Designing a nanobody against a DUF3788 family protein

The starting design is a nanobody that lays its CDR3 loop against a strand and nearby loops of a DUF3788 family protein from Rhodospirillales, with CDR1, CDR2 and the framework adding support. All structures and binding effects described here are computed predictions rather than measurements.

The target sequence: MALFSSADDKNESAAAPVDPAWVRSAKGHFNRLIYLEPDEIGLSGQGGVYVIWHKGVRPQWLYAGSTGDLGRTLVQALDNEDIYSYEPRGGLWCTWSFIRPEYRDGAVLYLRRLLKTVIPPHPGDEIDENKVQPVPVLPPG

The starting nanobody: EVQLVESGGGVVQPGGSLRLSCVASRISISGINMAWYRQTPGNQRDWLATIETSGYTNYADSVKGRFTVSRDNAKNTVYLQMNSLRPEDTALYYCRDLSTIYWGQGTLVTVSS

Modelled complex:
């Protein structure tokens, strides 16, 4: 399954997960949410799928979502009290993948189930599980 | 303080079999999705297999048909049965609790004649 720029070969639900190439810094680390500078890293106006988590004694996956604008969405996540409340608990971290629009809902559905993200979908960010086929992708890490 | 301890690695001849174990402490595996990965020096970890809480499993093409992931909730253990081993299966093998970003320490498998 091609998640990026080309036409797909087959959309089979039993296919092995695809590596979505989760973005890391040049040093190979994931990014701290509070230090993200979207314009400097080319995120403004770029769509995709994102994942936010916290580190601490017991780290948790917090949220997985999709958006047409990763830069705006990730910066705005700091204004969400459900997410920001985890910053004192070892810091907020994030990553993303430039998954093509037609696969975003399926990838997010798959990730929410696989990672058991602890924050429920925001209003308007729900995915109709009866209409959306999961798109298996490898998790961050 | 949650830990996953992989074991069962060792030296085996091509065509042989090994069963790896992953024992969890301080958490119950019954409610979490688990996966196996492997890594050779200088390379990223490669995903091999996932076992979901429902019992659903999925495998990388490179191991499908040769490796089987399973779980025993009563023993709080996930297994990777590896059959028809090849020299290219030589690697450090990790189990992973997919509810977190963290990794275990791994168990070494060497396939050589």
């Amino acid at each position: 399954m091609a998640l990026f720029s080309s036409a797909d070969d087959k959309n089979e639900s039993a296919a092995a997960p695809v590596d979505p190439a989760w973005v890391r810094s040049a040093k190979g680390h994931f990014n701290r949410l509070i230090y993200l500078e979207p314009d400097e890293i080319g995120l403004s106006g770029q769509g995709g799928v994102y994942v936010i988590w916290h580190k601490g004694v017991r780290p948790q996956w917090l949220y997985a979502g999709s958006t047409g604008d990763l830069g705006r969405t990730l910066v705005q996540a700091l204004d969400n009290e459900d997410i920001y409340s985890y910053e004192p608990r070892g810091g907020l971290w994030c990553t993303w993948s430039f998954i093509r629009p037609e696969y975003r809902d399926g990838a997010v559905l798959y990730l929410r189930r696989l990672l058991k993200t602890v924050i429920p979908p925001h209003p308007g960010d729900e995915i109709d599980e009866n209409k959306v086929q999961p798109v298996p992708v490898l998790p961050p890490g | 303080e949650v830990q996953l301890v992989e074991s069962g690695g060792g030296v085996v001849q091509p065509g042989g079999s090994l069963r790896l174990s992953c024992v969890a402490s301080r958490i119950s595996i019954s409610g979490i999705n688990m996966a196996w990965y492997r890594q050779t020096p200088g390379n990223q970890r490669d995903w091999l297999a996932t076992i979901e809480t429902s019992g659903y499993t999925n495998y990388a093409d490179s191991v499908k048909g040769r490796f089987t992931v399973s779980r025993d909730n009563a023993k709080n253990t996930v297994y990777l049965q590896m059959n028809s081993l090849r020299p290219e299966d030589t690697a450090l093998y990790y189990c992973r609790d997919l509810s977190t970003i963290y990794w275990g320490q791994g168990t070494l498998v060497t396939v050589s004649s």

Numbering is sequential along each chain and follows no antibody scheme. In CDR3, Leu98 and Ser99 hydrogen-bond through their backbones to target Trp61, Ile101 rests against target Trp53, Trp61 and Pro140, and Tyr102 meets target Pro59. Binder Arg96, Asn33 and Asn58 hydrogen-bond to the target backbone. From the framework, Trp47 lies on target Pro17 and Leu138, and Trp103 on target Gly141. Each variant is made from, and compared with, the best design so far, called the template.

What do Glu52→Asp in CDR2 and Ile101→Leu in CDR3 do together? They are predicted to impair binding greatly. Residue 52 loses a faint contact with target Tyr110, while Leu101 exchanges target Pro140 for Pro59 and Gln60. The nanobody shifts, bringing its Gln44 to target Arg24 but breaking hydrogen bonds made by its Asn33, Asn58 and Leu98. Either mutation could contribute, and neither is kept.

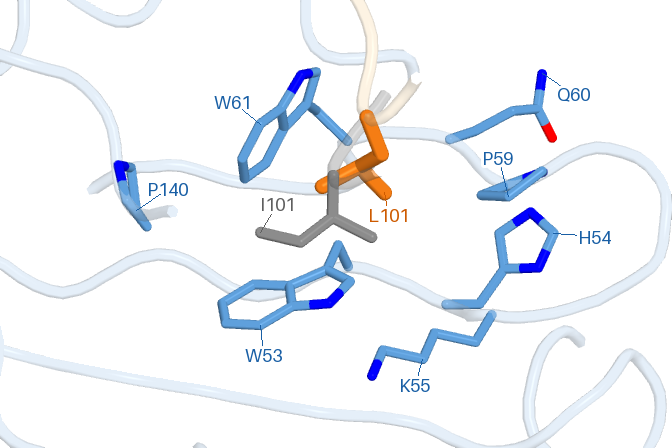
Ile101→Leu near target Trp53, Trp61 and Pro140, with the old side chain gray, the new one orange and target residues blue. Here and below, any dashes link polar atoms that lie close in one sampled model; a bond that most other predictions lack is treated as absent in the text.

How does Leu98→Phe in CDR3 fare? The result is a large predicted loss. Leucine rests against Leu114 in a target helix, whereas the phenylalanine variant cannot be placed reliably on the target. With no new contacts to examine, the cause remains open.

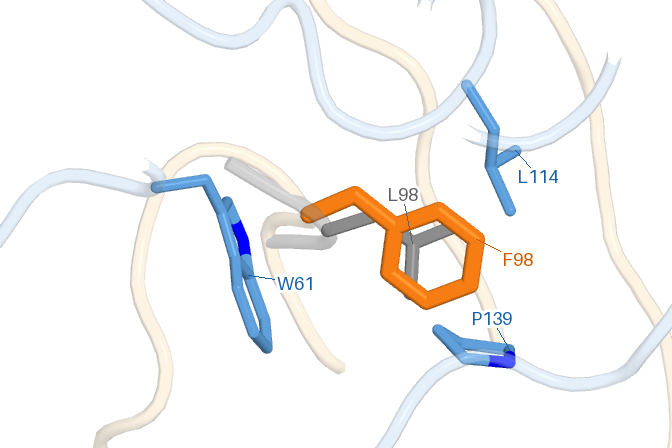
Leu98→Phe beside target Trp61, Leu114 and Pro139.

What about Ile101→Leu alone? It is predicted to diminish binding. Leucine keeps target Trp53 and Trp61 but trades Pro140 for Pro59, and binder Trp103 leaves target Gly141. Because the two side chains are similarly large and nonpolar, shape probably matters here.

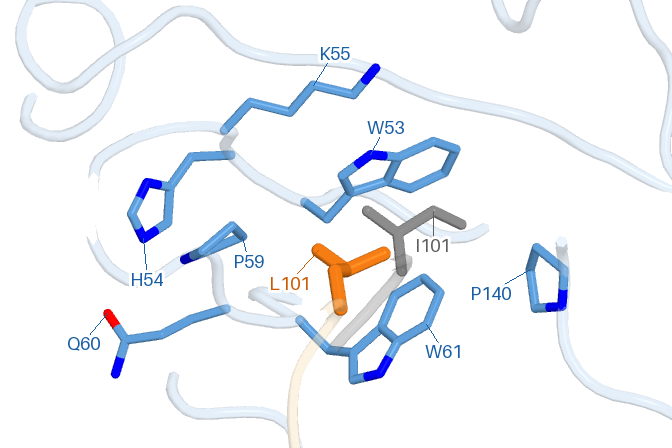
Ile101→Leu among target Trp53, Pro59, Trp61 and Pro140.

What follows from Asn33→Asp in CDR1 with Ser99→Leu in CDR3? Predicted binding falls sharply, and no dependable arrangement of the complex emerges. In the template, Asn33 hydrogen-bonds to the backbone of target Arg113 and Leu114. Aspartate lacks the amide that can donate to backbone carbonyls, a plausible cost, though it cannot be separated from that of placing leucine beside target Trp61.

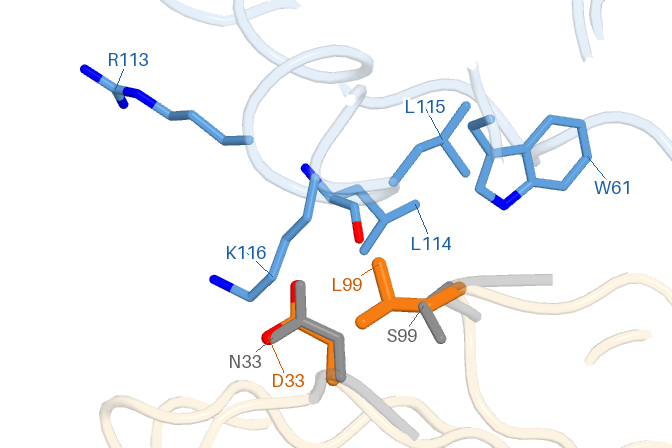
Asn33→Asp and Ser99→Leu, overlaid on the template's pose, near target Trp61, Arg113 and Leu114.

What is the effect of Leu98→Asp? It is predicted to impair binding severely, and the nanobody's placement becomes uncertain. A charged carboxylate is costly to strip of water, so it is probably a poor substitute for leucine against the nonpolar target Leu114.

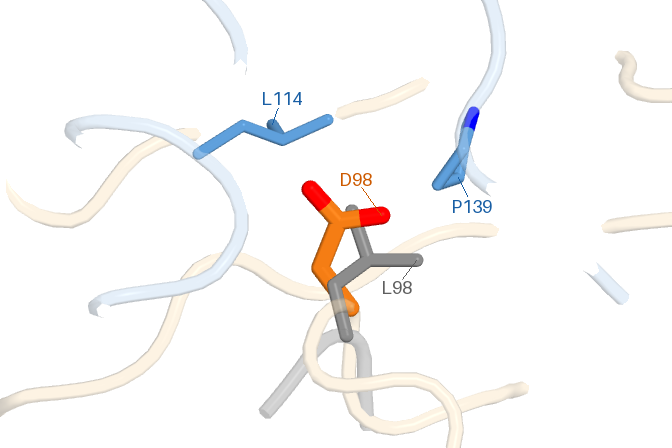
Leu98→Asp, overlaid on the template's pose, beside target Leu114 and Pro139.

How does Tyr102→Met in CDR3 compare? It is predicted to improve binding, and this variant becomes the template. Both side chains lie against target Pro59. Flexible methionine may fit the proline ring more comfortably, but the contacts alone do not explain the gain.

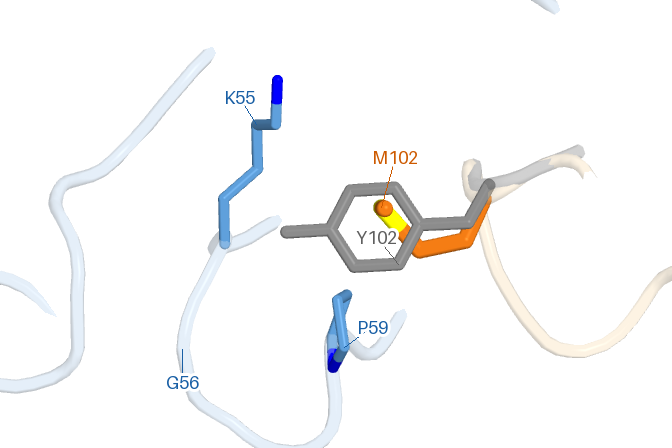
Tyr102→Met near target Lys55, Gly56 and Pro59.

What happens with Leu98→Tyr and Ser99→Tyr together? The pair brings a large predicted loss. In this template, Leu98 holds target Trp61 and Leu114, while Ser99 only grazes target Pro59, Gln60, Trp61 and Leu115. The variant has no trustworthy docked position. Adjacent rings may crowd the loop, but neither mutation can be singled out.

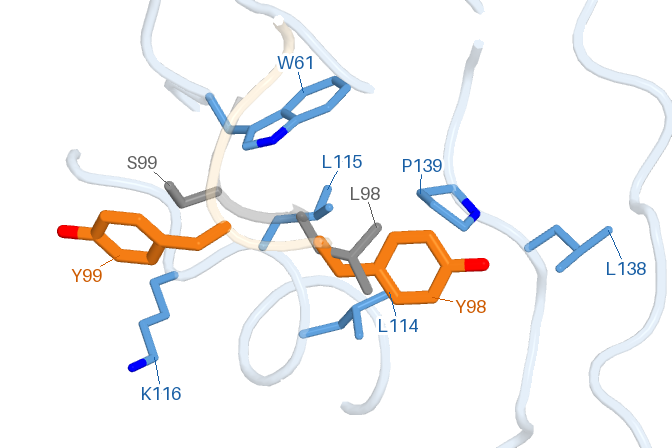
Leu98→Tyr and Ser99→Tyr near target Trp61, Leu114, Lys116 and Pro139.

What comes of Ile29→Val in CDR1 with Tyr56→Asn in CDR2? Together they are predicted to boost binding, and both enter the template. Neither position makes a lasting target contact before or after, and binder Asn58 even loses its hydrogen bond to the backbone of target Ala15. The benefit may be indirect, perhaps through loop conformation.

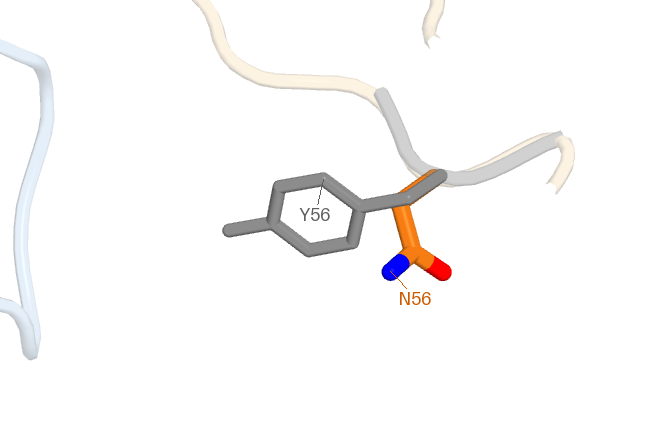
Tyr56→Asn, with no target residue near enough to be drawn.

How do Gly31→Pro in CDR1 and Ser99→Asn fare? They are predicted to diminish binding substantially. Residue 31 loses its light touch on target Lys116, and Asn99 leans on that lysine, giving up the backbone hydrogen bond that serine makes to target Trp61 in this template. Binder Met102 and Trp103 also lose their contacts. A new hydrogen bond from binder Glu52 to target Tyr110 and broader packing by binder Ile101 evidently do not compensate.

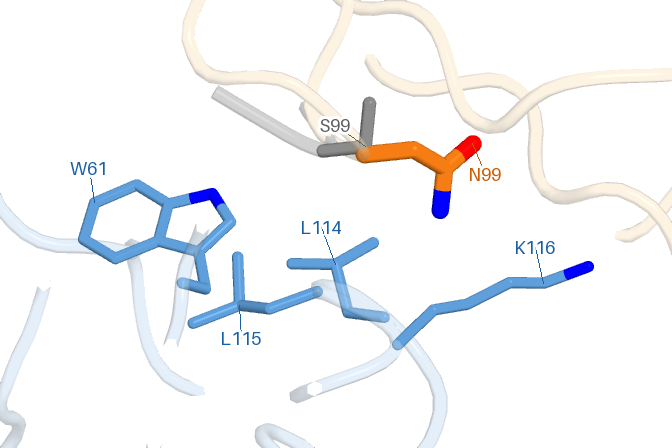
Ser99→Asn beside target Trp61, Leu115 and Lys116.

What does Ile101→Pro do? It yields a predicted gain and is carried forward. Proline keeps target Trp53 and Trp61, releases Pro140 and adds Pro59 and Gln60. Binder Gln44 now packs against and hydrogen-bonds to target Arg24, and binder Ser99 reaches target Lys116, although binder Asn33 loses its hydrogen bond to target Leu114. Leucine reaches similar partners without benefit, so proline's advantage may lie in its compact ring and the restraint it puts on the backbone.

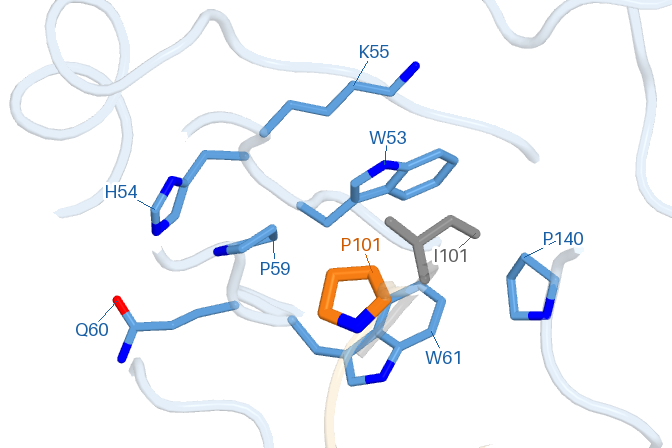
Ile101→Pro among target Trp53, Pro59, Gln60 and Trp61.

Does Ser99→Gln change matters? It is predicted to impair binding. Glutamine still touches target Lys116, but the backbone hydrogen bonds that the template now makes from Gly31 to that lysine and from Thr100 to target Trp61 disappear. The longer side chain may nudge the surrounding backbone out of alignment.

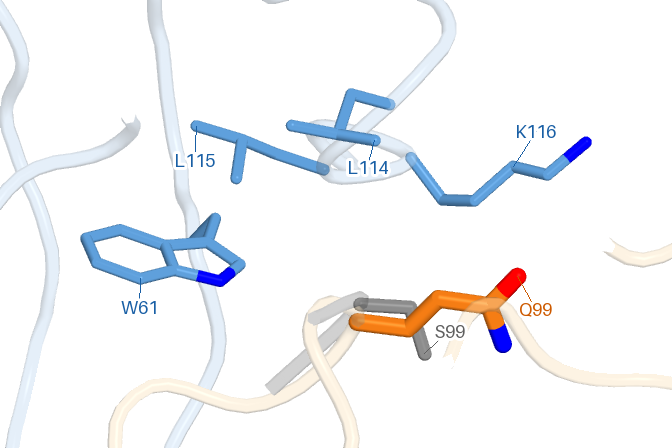
Ser99→Gln near target Trp61, Leu114 and Lys116.

What results from Tyr59→Met in CDR2 with Leu98→Ile? The outcome is a predicted loss. Binder residue 59 gives up a marginal contact with target Ala16. Ile98 retains the backbone bond to target Trp61 and the contact with Leu114, and adds target Pro139. These contacts offer no clear explanation, and either mutation could be responsible.

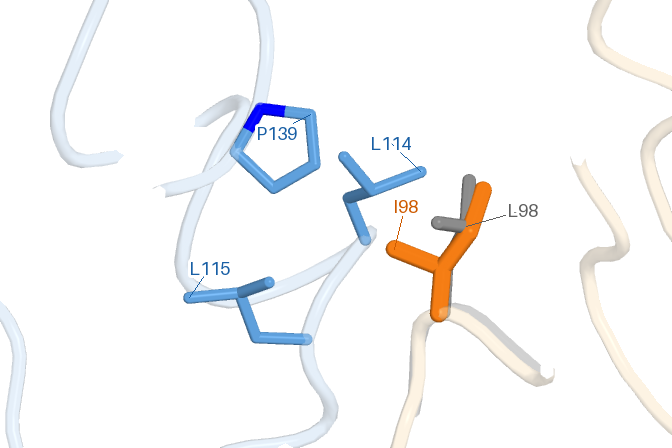
Leu98→Ile beside target Leu114, Leu115 and Pro139.

How does Leu98→Tyr behave on its own? Predicted binding is essentially unchanged, so leucine stays. Tyrosine preserves the interactions with target Trp61 and Leu114 and also reaches Pro139. An aromatic ring can therefore fit, at least in this template. That casts suspicion on Ser99→Tyr in the earlier pair, although the template has changed in between.

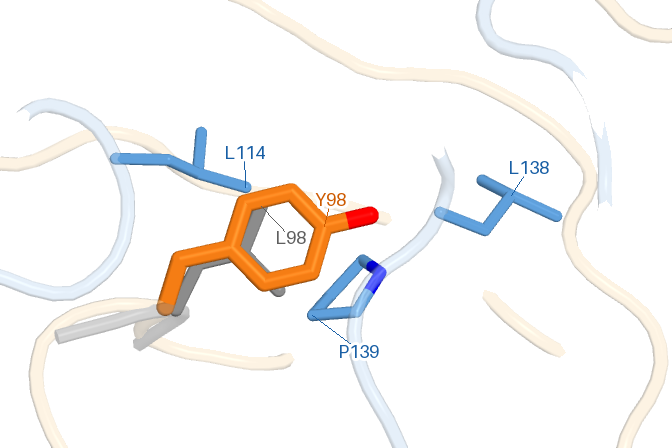
Leu98→Tyr beside target Leu114, Leu138 and Pro139.

What does Ser99→Glu bring? It is predicted to diminish binding greatly. Glutamate keeps serine's contact with target Lys116 and adds a salt bridge to it, yet binder Thr100 loses its backbone hydrogen bond to target Trp61, as it does with glutamine. The charge pair apparently cannot repay the cost of disturbing the loop and partly dehydrating a carboxylate.

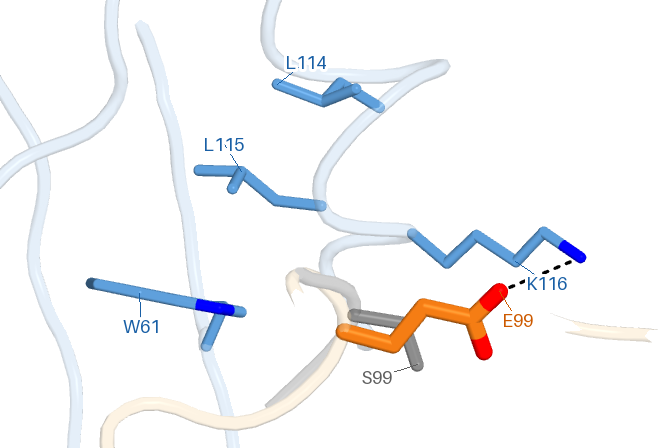
Ser99→Glu near target Trp61, Leu115 and Lys116.

How do Gly31→Tyr and Pro101→Thr compare with the template? They produce a large predicted loss. Tyr31 keeps the backbone bond to target Lys116, while Thr101 holds target Trp53 and Trp61 but lets go of Pro59 and Gln60. Binder Asn33 and Glu52 gain hydrogen bonds to target Leu114 and Tyr110, respectively. Replacing a rigid ring with a polar side chain may outweigh those gains, although the tyrosine could also contribute.

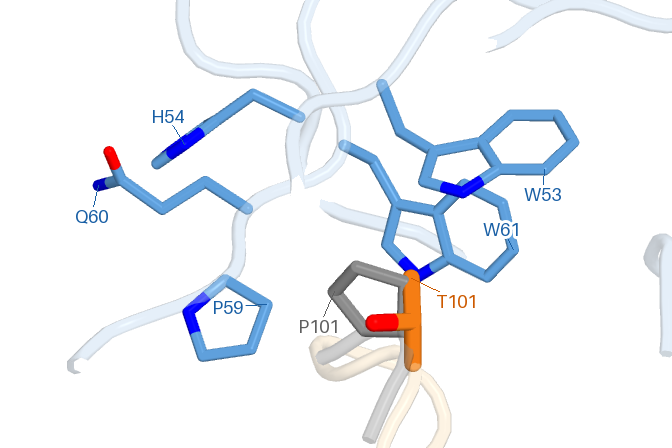
Pro101→Thr among target Trp53, Pro59, Gln60 and Trp61.

The best design overall carries Ile29→Val, Tyr56→Asn, Ile101→Pro and Tyr102→Met. It shows a large predicted gain over the start, and its interface is modelled with confidence.

Its sequence: EVQLVESGGGVVQPGGSLRLSCVASRISVSGINMAWYRQTPGNQRDWLATIETSGNTNYADSVKGRFTVSRDNAKNTVYLQMNSLRPEDTALYYCRDLSTPMWGQGTLVTVSS

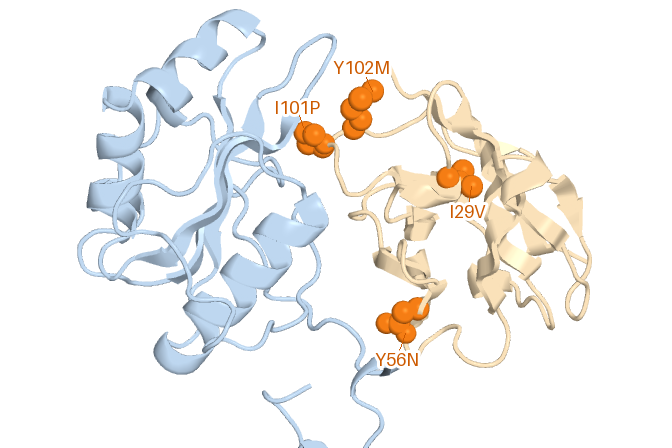
The whole final complex, with the target pale blue, the binder pale orange and the side chains that differ from the start as orange spheres.

The predictions favor a binder whose CDR3 fits closely against target Trp53 and the stretch from Pro59 to Trp61. Within that loop, they prefer proline at 101 over isoleucine or leucine, methionine over tyrosine at 102, and a nonpolar surface at 98 facing target Leu114, supplied by leucine or, in the final setting, tyrosine. They also favor a small serine at 99, with backbone hydrogen bonds intact from binder Leu98 and Thr100 to target Trp61 and from binder Gly31 to target Lys116.

Around this core, the modelled interface uses the nanobody's aromatic Trp47 and Trp103 for packing, its polar Gln44 and Arg96 for hydrogen bonds to target Arg24 and Pro140, and its Asn33 and Asn58 for contact with target Leu114 and with Ala16 and Pro17, respectively. The predictions argue against a negative charge at binder position 98, larger side chains at 99, and new side-chain contacts that come at the expense of CDR3's backbone hydrogen bonds.